The target is a DUF1508 domain-containing protein, and the sequence used may be just one domain of it.

Target sequence: MINTDDTLRCTQGNDFYTEGKIYKVGRIVNNKHFQILTDNNTDHWYATLDDKGIYVSFDSEVADTKRACFEKINELSNDC

The site comprised strand residues R27, H33, Q35, H44, W45 and Y46, and loop residues D15, F16, V29, N30, T38, T42, D43, F58, D59, E61 and V62. The binder was a nanobody, numbered sequentially along its chain rather than by an antibody scheme.

Starting design: QVQLVETGGGLVQAGGSLRLSCVASGGTFELSAMGWFRQAPGKERDFVAGIGPGGRSAYYQDSVKGRFTISRDNAKNTVYLQMNSLKPEDTAVYYCKAEYIDLSIGNYFGDVWGRGTLVTVSS

Co-folded model of the target and the binder:
Amino acid sequence: MINTDDTLRCTQGNDFYTEGKIYKVGRIVNNKHFQILTDNNTDHWYATLDDKGIYVSFDSEVADTKRACFEKINELSNDC
Amino acid sequence: QVQLVETGGGLVQAGGSLRLSCVASGGTFELSAMGWFRQAPGKERDFVAGIGPGGRSAYYQDSVKGRFTISRDNAKNTVYLQMNSLKPEDTAVYYCKAEYIDLSIGNYFGDVWGRGTLVTVSS
Repeated sequence: MINTDDTLRCTQGNDFYTEGKIYKVGRIVNNKHFQILTDNNTDHWYATLDDKGIYVSFDSEVADTKRACFEKINELSNDC
Repeated sequence: QVQLVETGGGLVQAGGSLRLSCVASGGTFELSAMGWFRQAPGKERDFVAGIGPGGRSAYYQDSVKGRFTISRDNAKNTVYLQMNSLKPEDTAVYYCKAEYIDLSIGNYFGDVWGRGTLVTVSS
């Protein structure tokens, strides 16, 4: 379960999220979709939680090559 | 249904500027990531710029960095592409794209494309 203000570790980065850094969960849209805030909490993208893990994609034609991946802190990593 | 309409294309001399607009109707614009793509004659459609739903995270193809700026106004359901220092190689049809979460079916991301607007940069 993901809640606002939870913290996530980036396990695969993109232009907006850096691998190894910690990011905060923003607004919860539903049980599968929520905001992950960017550096300094200045912006956000929408993440998906499903059987592939926690990830952000923002360009469907290149989604797999531009995807950022995350894991909850204090839990084992999911594959992303 | 969600529709995207691009405007602002036209003929401009090299070194000039144009501002493209893309107005969305229907759907939930504020949940969408937005992007601009372009297709030159005889070439595949290429990514130009994208912007996150929050409006401050922008992403650019290397060839346009420093010359093009993407922005959005969620109150007007509009995304913009400011194109400066235009070059003949920027000549293309420019397409607006929306990528959004369809809350009615859970975790589905939908893709919507505009019809395009022609930009011609003469030397």

All structures and binding effects here were predicted by computer, and none was measured. The starting design, which had no reliable pose on the target, served as the first working design.

Trial 1. Computed G52D in CDR2 with E99I and N107W in CDR3 against the working design: negative for binding. Neither version settled into a dependable pose, so no contacts explained the loss, and no single mutation could be blamed. All three were dropped.

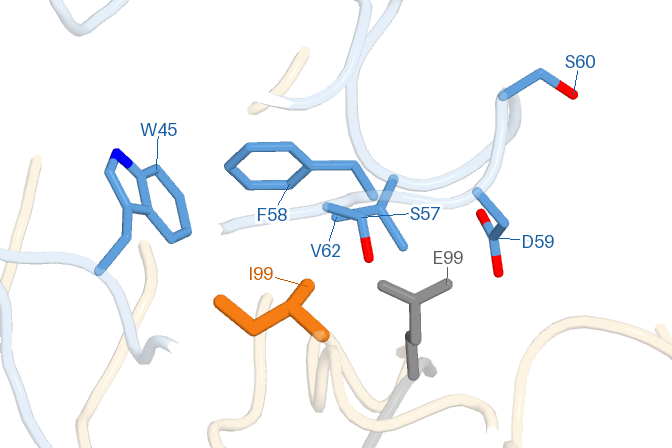
E99I near target W45, F58 and D59; in close-ups the old side chain is gray, the new one orange and the target's residues blue. The close-ups each come from a single predicted structure, whose polar contacts are dashed; the text follows the consensus of the predictions, so the two can differ.

Trial 2. My read on the prediction for R56K in CDR2: probably no real difference in affinity. The arginine had no defined placement. The lysine hydrogen-bonded to the backbone of target T42, and met target D43 through packing and a backbone hydrogen bond. These contacts brought no clear advantage, and R56 stayed.

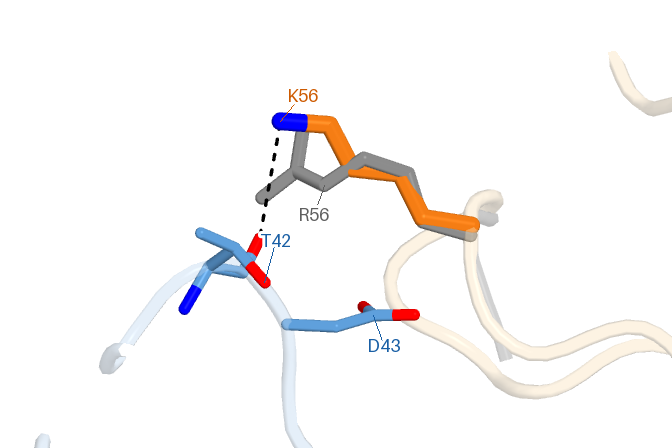
R56K with target T42 and D43.

Trial 3. The E99Y mutation in CDR3 was predicted to compromise affinity. It traded an acid for a bulky aromatic ring, but the pose was uncertain before and after, leaving the cause open. E99 stayed.

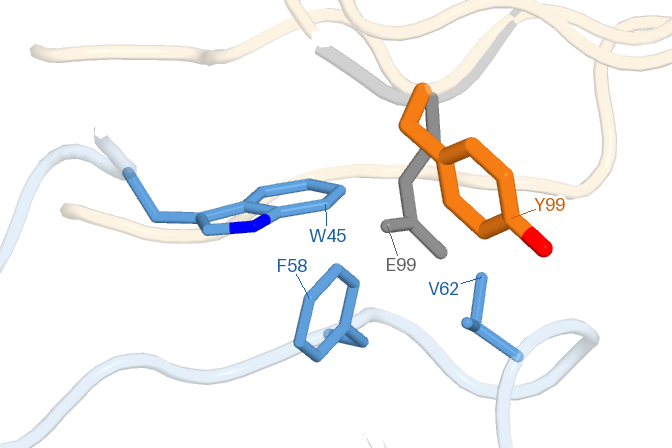
E99Y near target W45, F58 and V62, with the old binder laid onto the new pose.

Trial 4. Predicted affinity after P53A in CDR2: improved. The previously unplaced binder now had a pose, with A53 resting against target H44 and joined to it by a backbone-to-backbone hydrogen bond. Proline lacks an amide hydrogen and restricts the chain, so alanine may have freed the loop to pair with this target strand. P53A entered the working design.

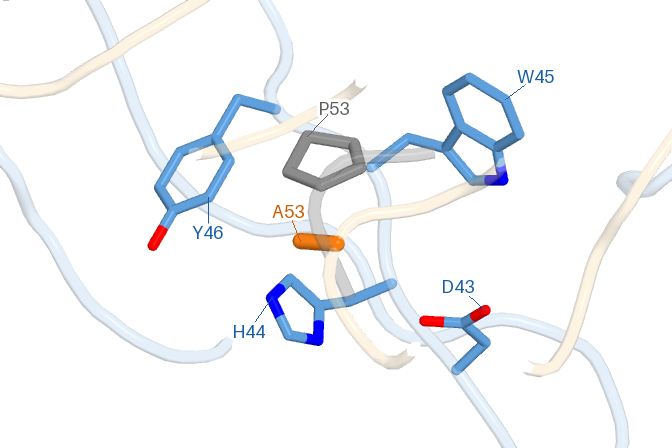
P53A beside target D43, H44, W45 and Y46.

Trial 5. Computed M34T in CDR1 against the working design: flat for binding. Methionine and threonine both only grazed target F58, which suggested that this side chain added little to the interface. M34 stayed.

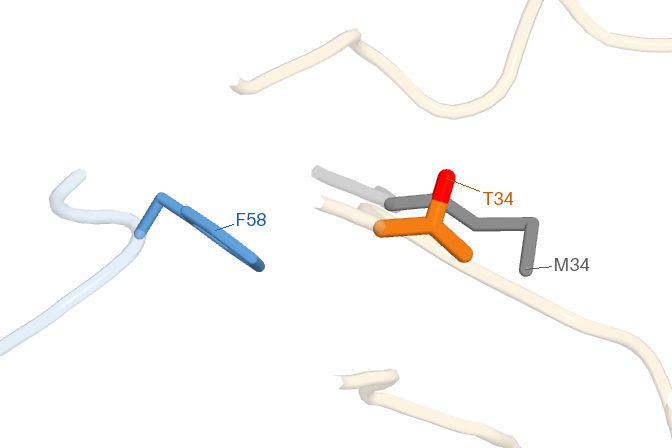
M34T with target F58.

Trial 6. My read on the prediction for A33G and G35N in CDR1 with I101V in CDR3: probably a loss in affinity. Binder A33 had packed against target W45 and F58, I101 had covered V29 and Y46, and G35 had brushed F58. The variant had no trustworthy pose. Trimming nonpolar side chains or crowding position 35 could have been responsible, but the effects could not be separated. The set was discarded.

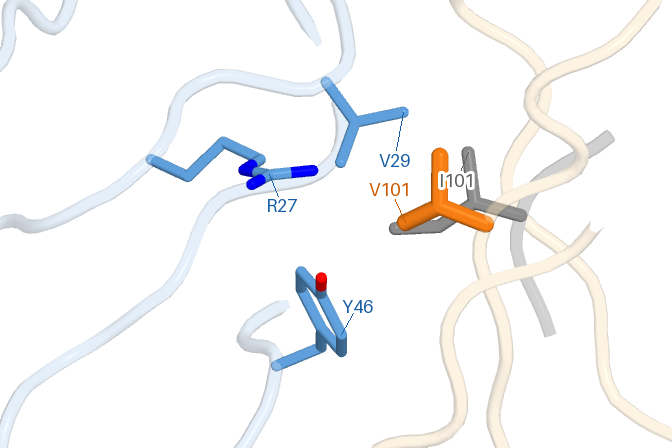
I101V with target R27, V29 and Y46.

Trial 7. The K97N mutation in CDR3 was predicted to compromise affinity severely. The lysine had lain against target F58 and hydrogen-bonded to its backbone, whereas asparagine left the pose unresolved. The shorter, neutral side chain probably lacked the reach to do both jobs. K97 stayed.

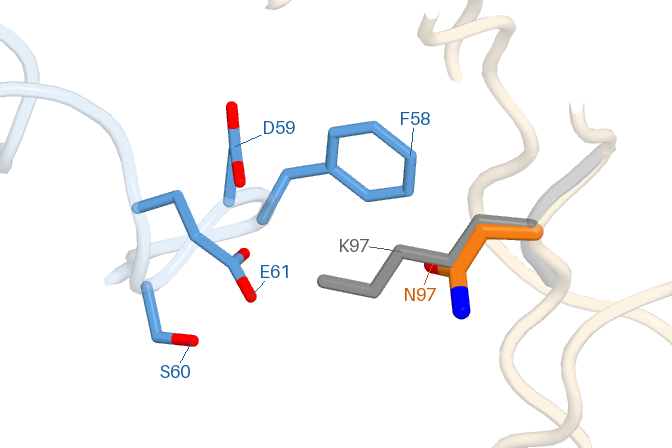
K97N near target F58, D59 and E61, with the variant laid onto the earlier design's pose.

Trial 8. Predicted affinity after Y108I in CDR3: essentially unchanged. The tyrosine had packed against target V29, H33 and Y46, while isoleucine made no lasting contact. Neighboring binder F109 took over H33 and Y46, which may have offset the loss. Y108 stayed.

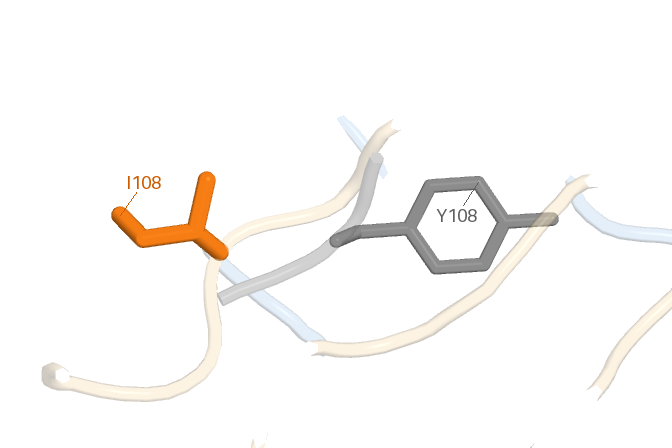
Y108I, with the old binder laid onto the new pose and no target residue close enough to draw.

Trial 9. Computed I101F in CDR3 against the working design: positive for binding. Phenylalanine kept the isoleucine's contacts with target V29 and Y46 and also reached R27. The broader ring plausibly covered more of this patch, since an arginine side chain offers a good surface for aromatic packing. I101F was carried forward.

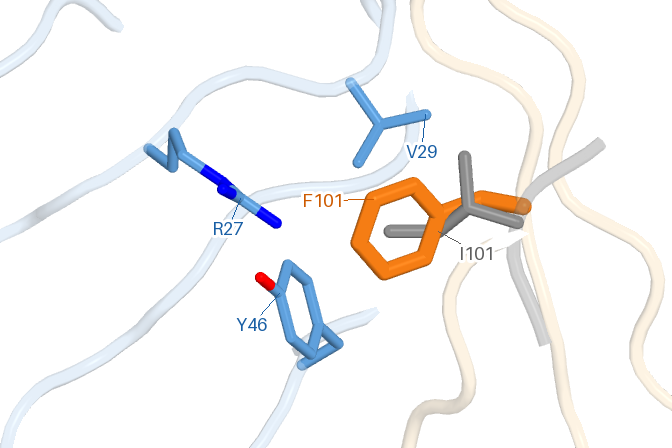
I101F with target R27, V29 and Y46.

Trial 10. My read on the prediction for F109L in CDR3: probably a large loss in affinity. F109 had no steady contact in this working design, while leucine packed against target H33. Binder F101 also gained H33, E30 hydrogen-bonded to target Y46, and Y59 met target D15. However, binder Y108 came away from V29, H33 and Y46, a rearrangement that may have outweighed those gains. The mutation was not kept.

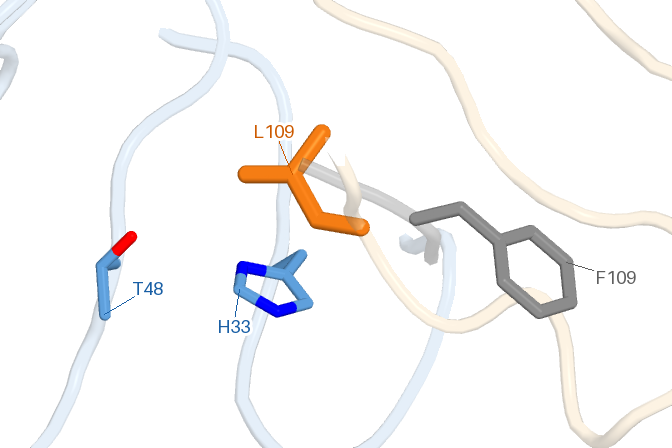
F109L with target H33 and T48.

Trial 11. The S57H mutation in CDR2 was predicted to compromise affinity. The serine side chain had hydrogen-bonded to target D43 and W45. Histidine kept the backbone bond to D43, still packed against F16 and D43, and reached T38, but it lost both side-chain bonds and the W45 packing. Binder A53 also lost its backbone pairing with H44, and framework F37 left target F58 and D59. The ring seemed too large for a spot suited to a small hydroxyl, and S57 stayed.

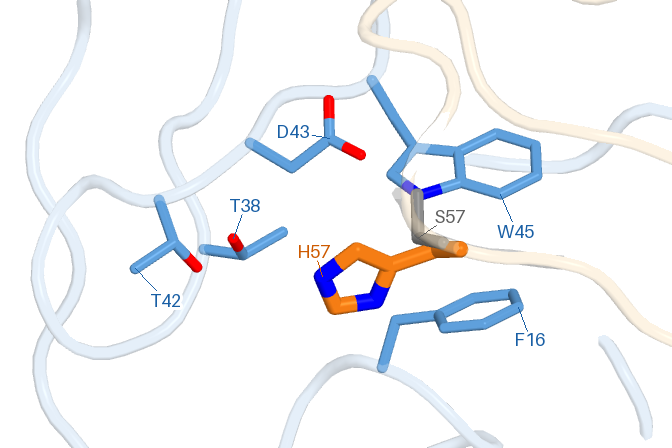
S57H with target F16, T38, D43 and W45.

Trial 12. Predicted affinity after S57T in CDR2 with F101I and F109L in CDR3: improved. Threonine preserved the serine's hydrogen bonds to target D43 and W45, and packed against T38 in place of W45. Restored I101 held V29 and Y46 but gave up R27, while L109 settled against H33 and Y46.

Elsewhere, binder A53 gained a backbone bond to target D43 and Y59 gained D15. R56 swapped its hydrogen bond to T42 for packing, G106 lost its bond to N30, and Y108 left V29. No single mutation could take the credit, although the contrast with trial 10 suggested that the effect of L109 depended on the other positions. All three were carried forward.

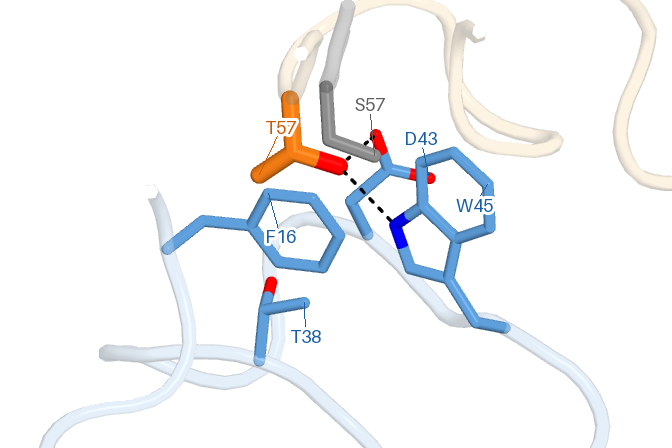
S57T with target F16, T38, D43 and W45.

Trial 13. Computed A58Y in CDR2 against the working design: positive for binding. Like alanine, tyrosine only skimmed target D15 and F16, so direct contacts did not explain the gain. Binder R56 recovered its hydrogen bond to the T42 backbone, hinting at an indirect effect on the loop. A58Y was kept.

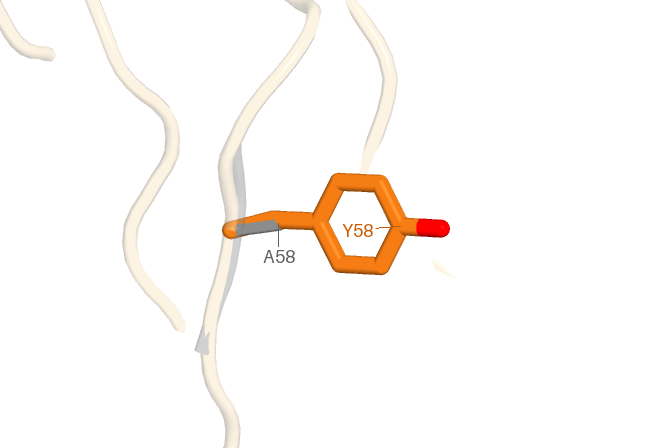
A58Y, with no target residue close enough to draw.

Trial 14. My read on the prediction for G55N with Y59D in CDR2: probably a large loss in affinity. Binder G55 had made a backbone hydrogen bond to target D43, and Y59 had packed against D15, F16, W45 and K66. Neither replacement held a contact, the pose shifted, and binder R56 lost its hold on T42 and its backbone bond to D43. Losing glycine's flexibility or putting an acid in place of a ring near acidic target residues could each have hurt. Both mutations were dropped.

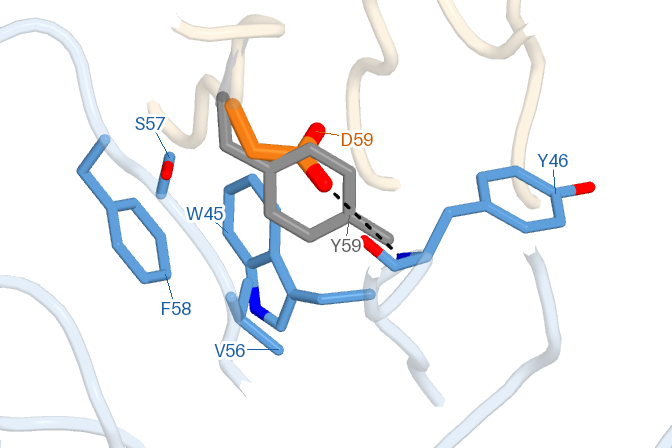
Y59D near target W45, Y46 and F58, with the old binder laid onto the new pose.

Trial 15. The S32G and A33P mutations in CDR1 were together predicted to boost affinity. Serine had packed against target Y46, which glycine scarcely reached. Proline kept alanine's contacts with W45 and F58 and added Y46. Its nonpolar ring may have fitted this aromatic cluster better, with glycine making room, though neither was tested alone. Both joined the working design.

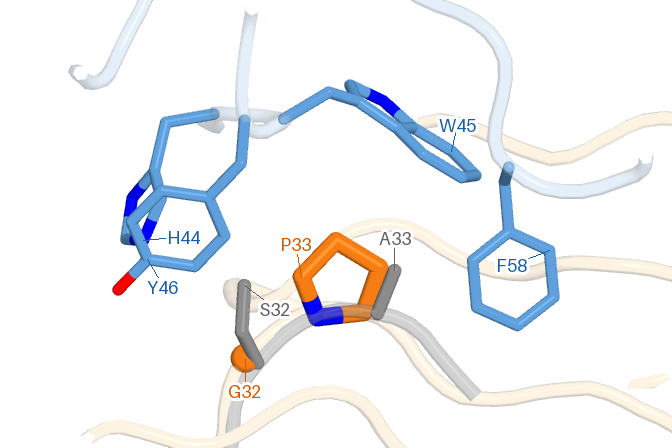
S32G and A33P with target H44, W45, Y46 and F58.

Trial 16. Predicted affinity after E99R in CDR3: sharply reduced. Both residues packed against target F58. Binder K97 gained a salt bridge to target D59, but binder F47 and Y59 lost their packing on that residue. The longer, oppositely charged side chain may have disturbed the fit around this loop. E99 stayed.

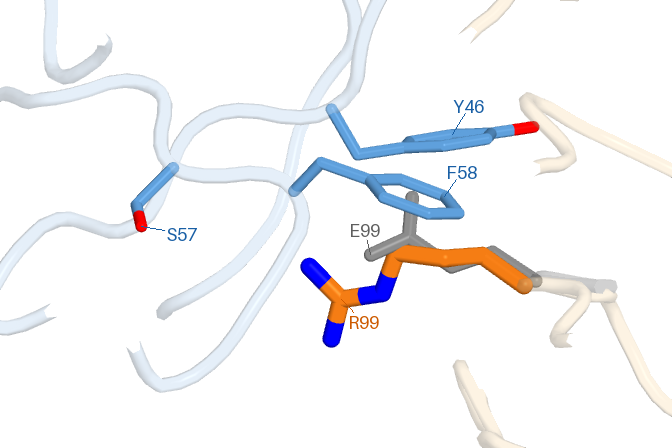
E99R with target Y46, S57 and F58.

The best design was the one from trial 15, carrying S32G, A33P, P53A, S57T, A58Y and F109L. It had a confidently modelled interface and was predicted to bind far better than the start.

Final design: QVQLVETGGGLVQAGGSLRLSCVASGGTFELGPMGWFRQAPGKERDFVAGIGAGGRTYYYQDSVKGRFTISRDNAKNTVYLQMNSLKPEDTAVYYCKAEYIDLSIGNYLGDVWGRGTLVTVSS

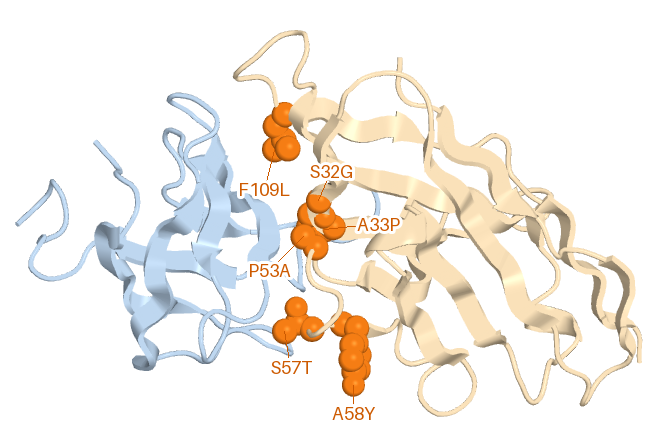
The final complex, with the target pale blue, the binder pale orange and side chains that differ from the start as orange spheres.

Overall, the predictions favored a CDR2 whose backbone, from binder positions 53 to 57, could hydrogen-bond to target D43 and H44. That meant alanine rather than proline at 53 and a small hydroxyl side chain rather than histidine at 57. They also favored tyrosine at 58, and keeping G55 along with an aromatic Y59 against target D15, F16 and W45.

The target's aromatic cluster of W45, Y46 and F58 suited compact nonpolar packing from binder P33, paired with G32. The F58 and D59 loop was held by framework F37 and F47, with a long lysine at 97 and glutamate at 99. The adjoining patch of target R27, V29, H33 and Y46 took hydrophobic side chains at binder 101 and 109, best chosen together, while binder E30 formed a salt bridge with R27.

The computed results argued against asparagine at 97, tyrosine or arginine at 99, G55N combined with Y59D, and L109 in the design carrying F101 and S57. They also cautioned against adding a contact at the expense of established packing nearby.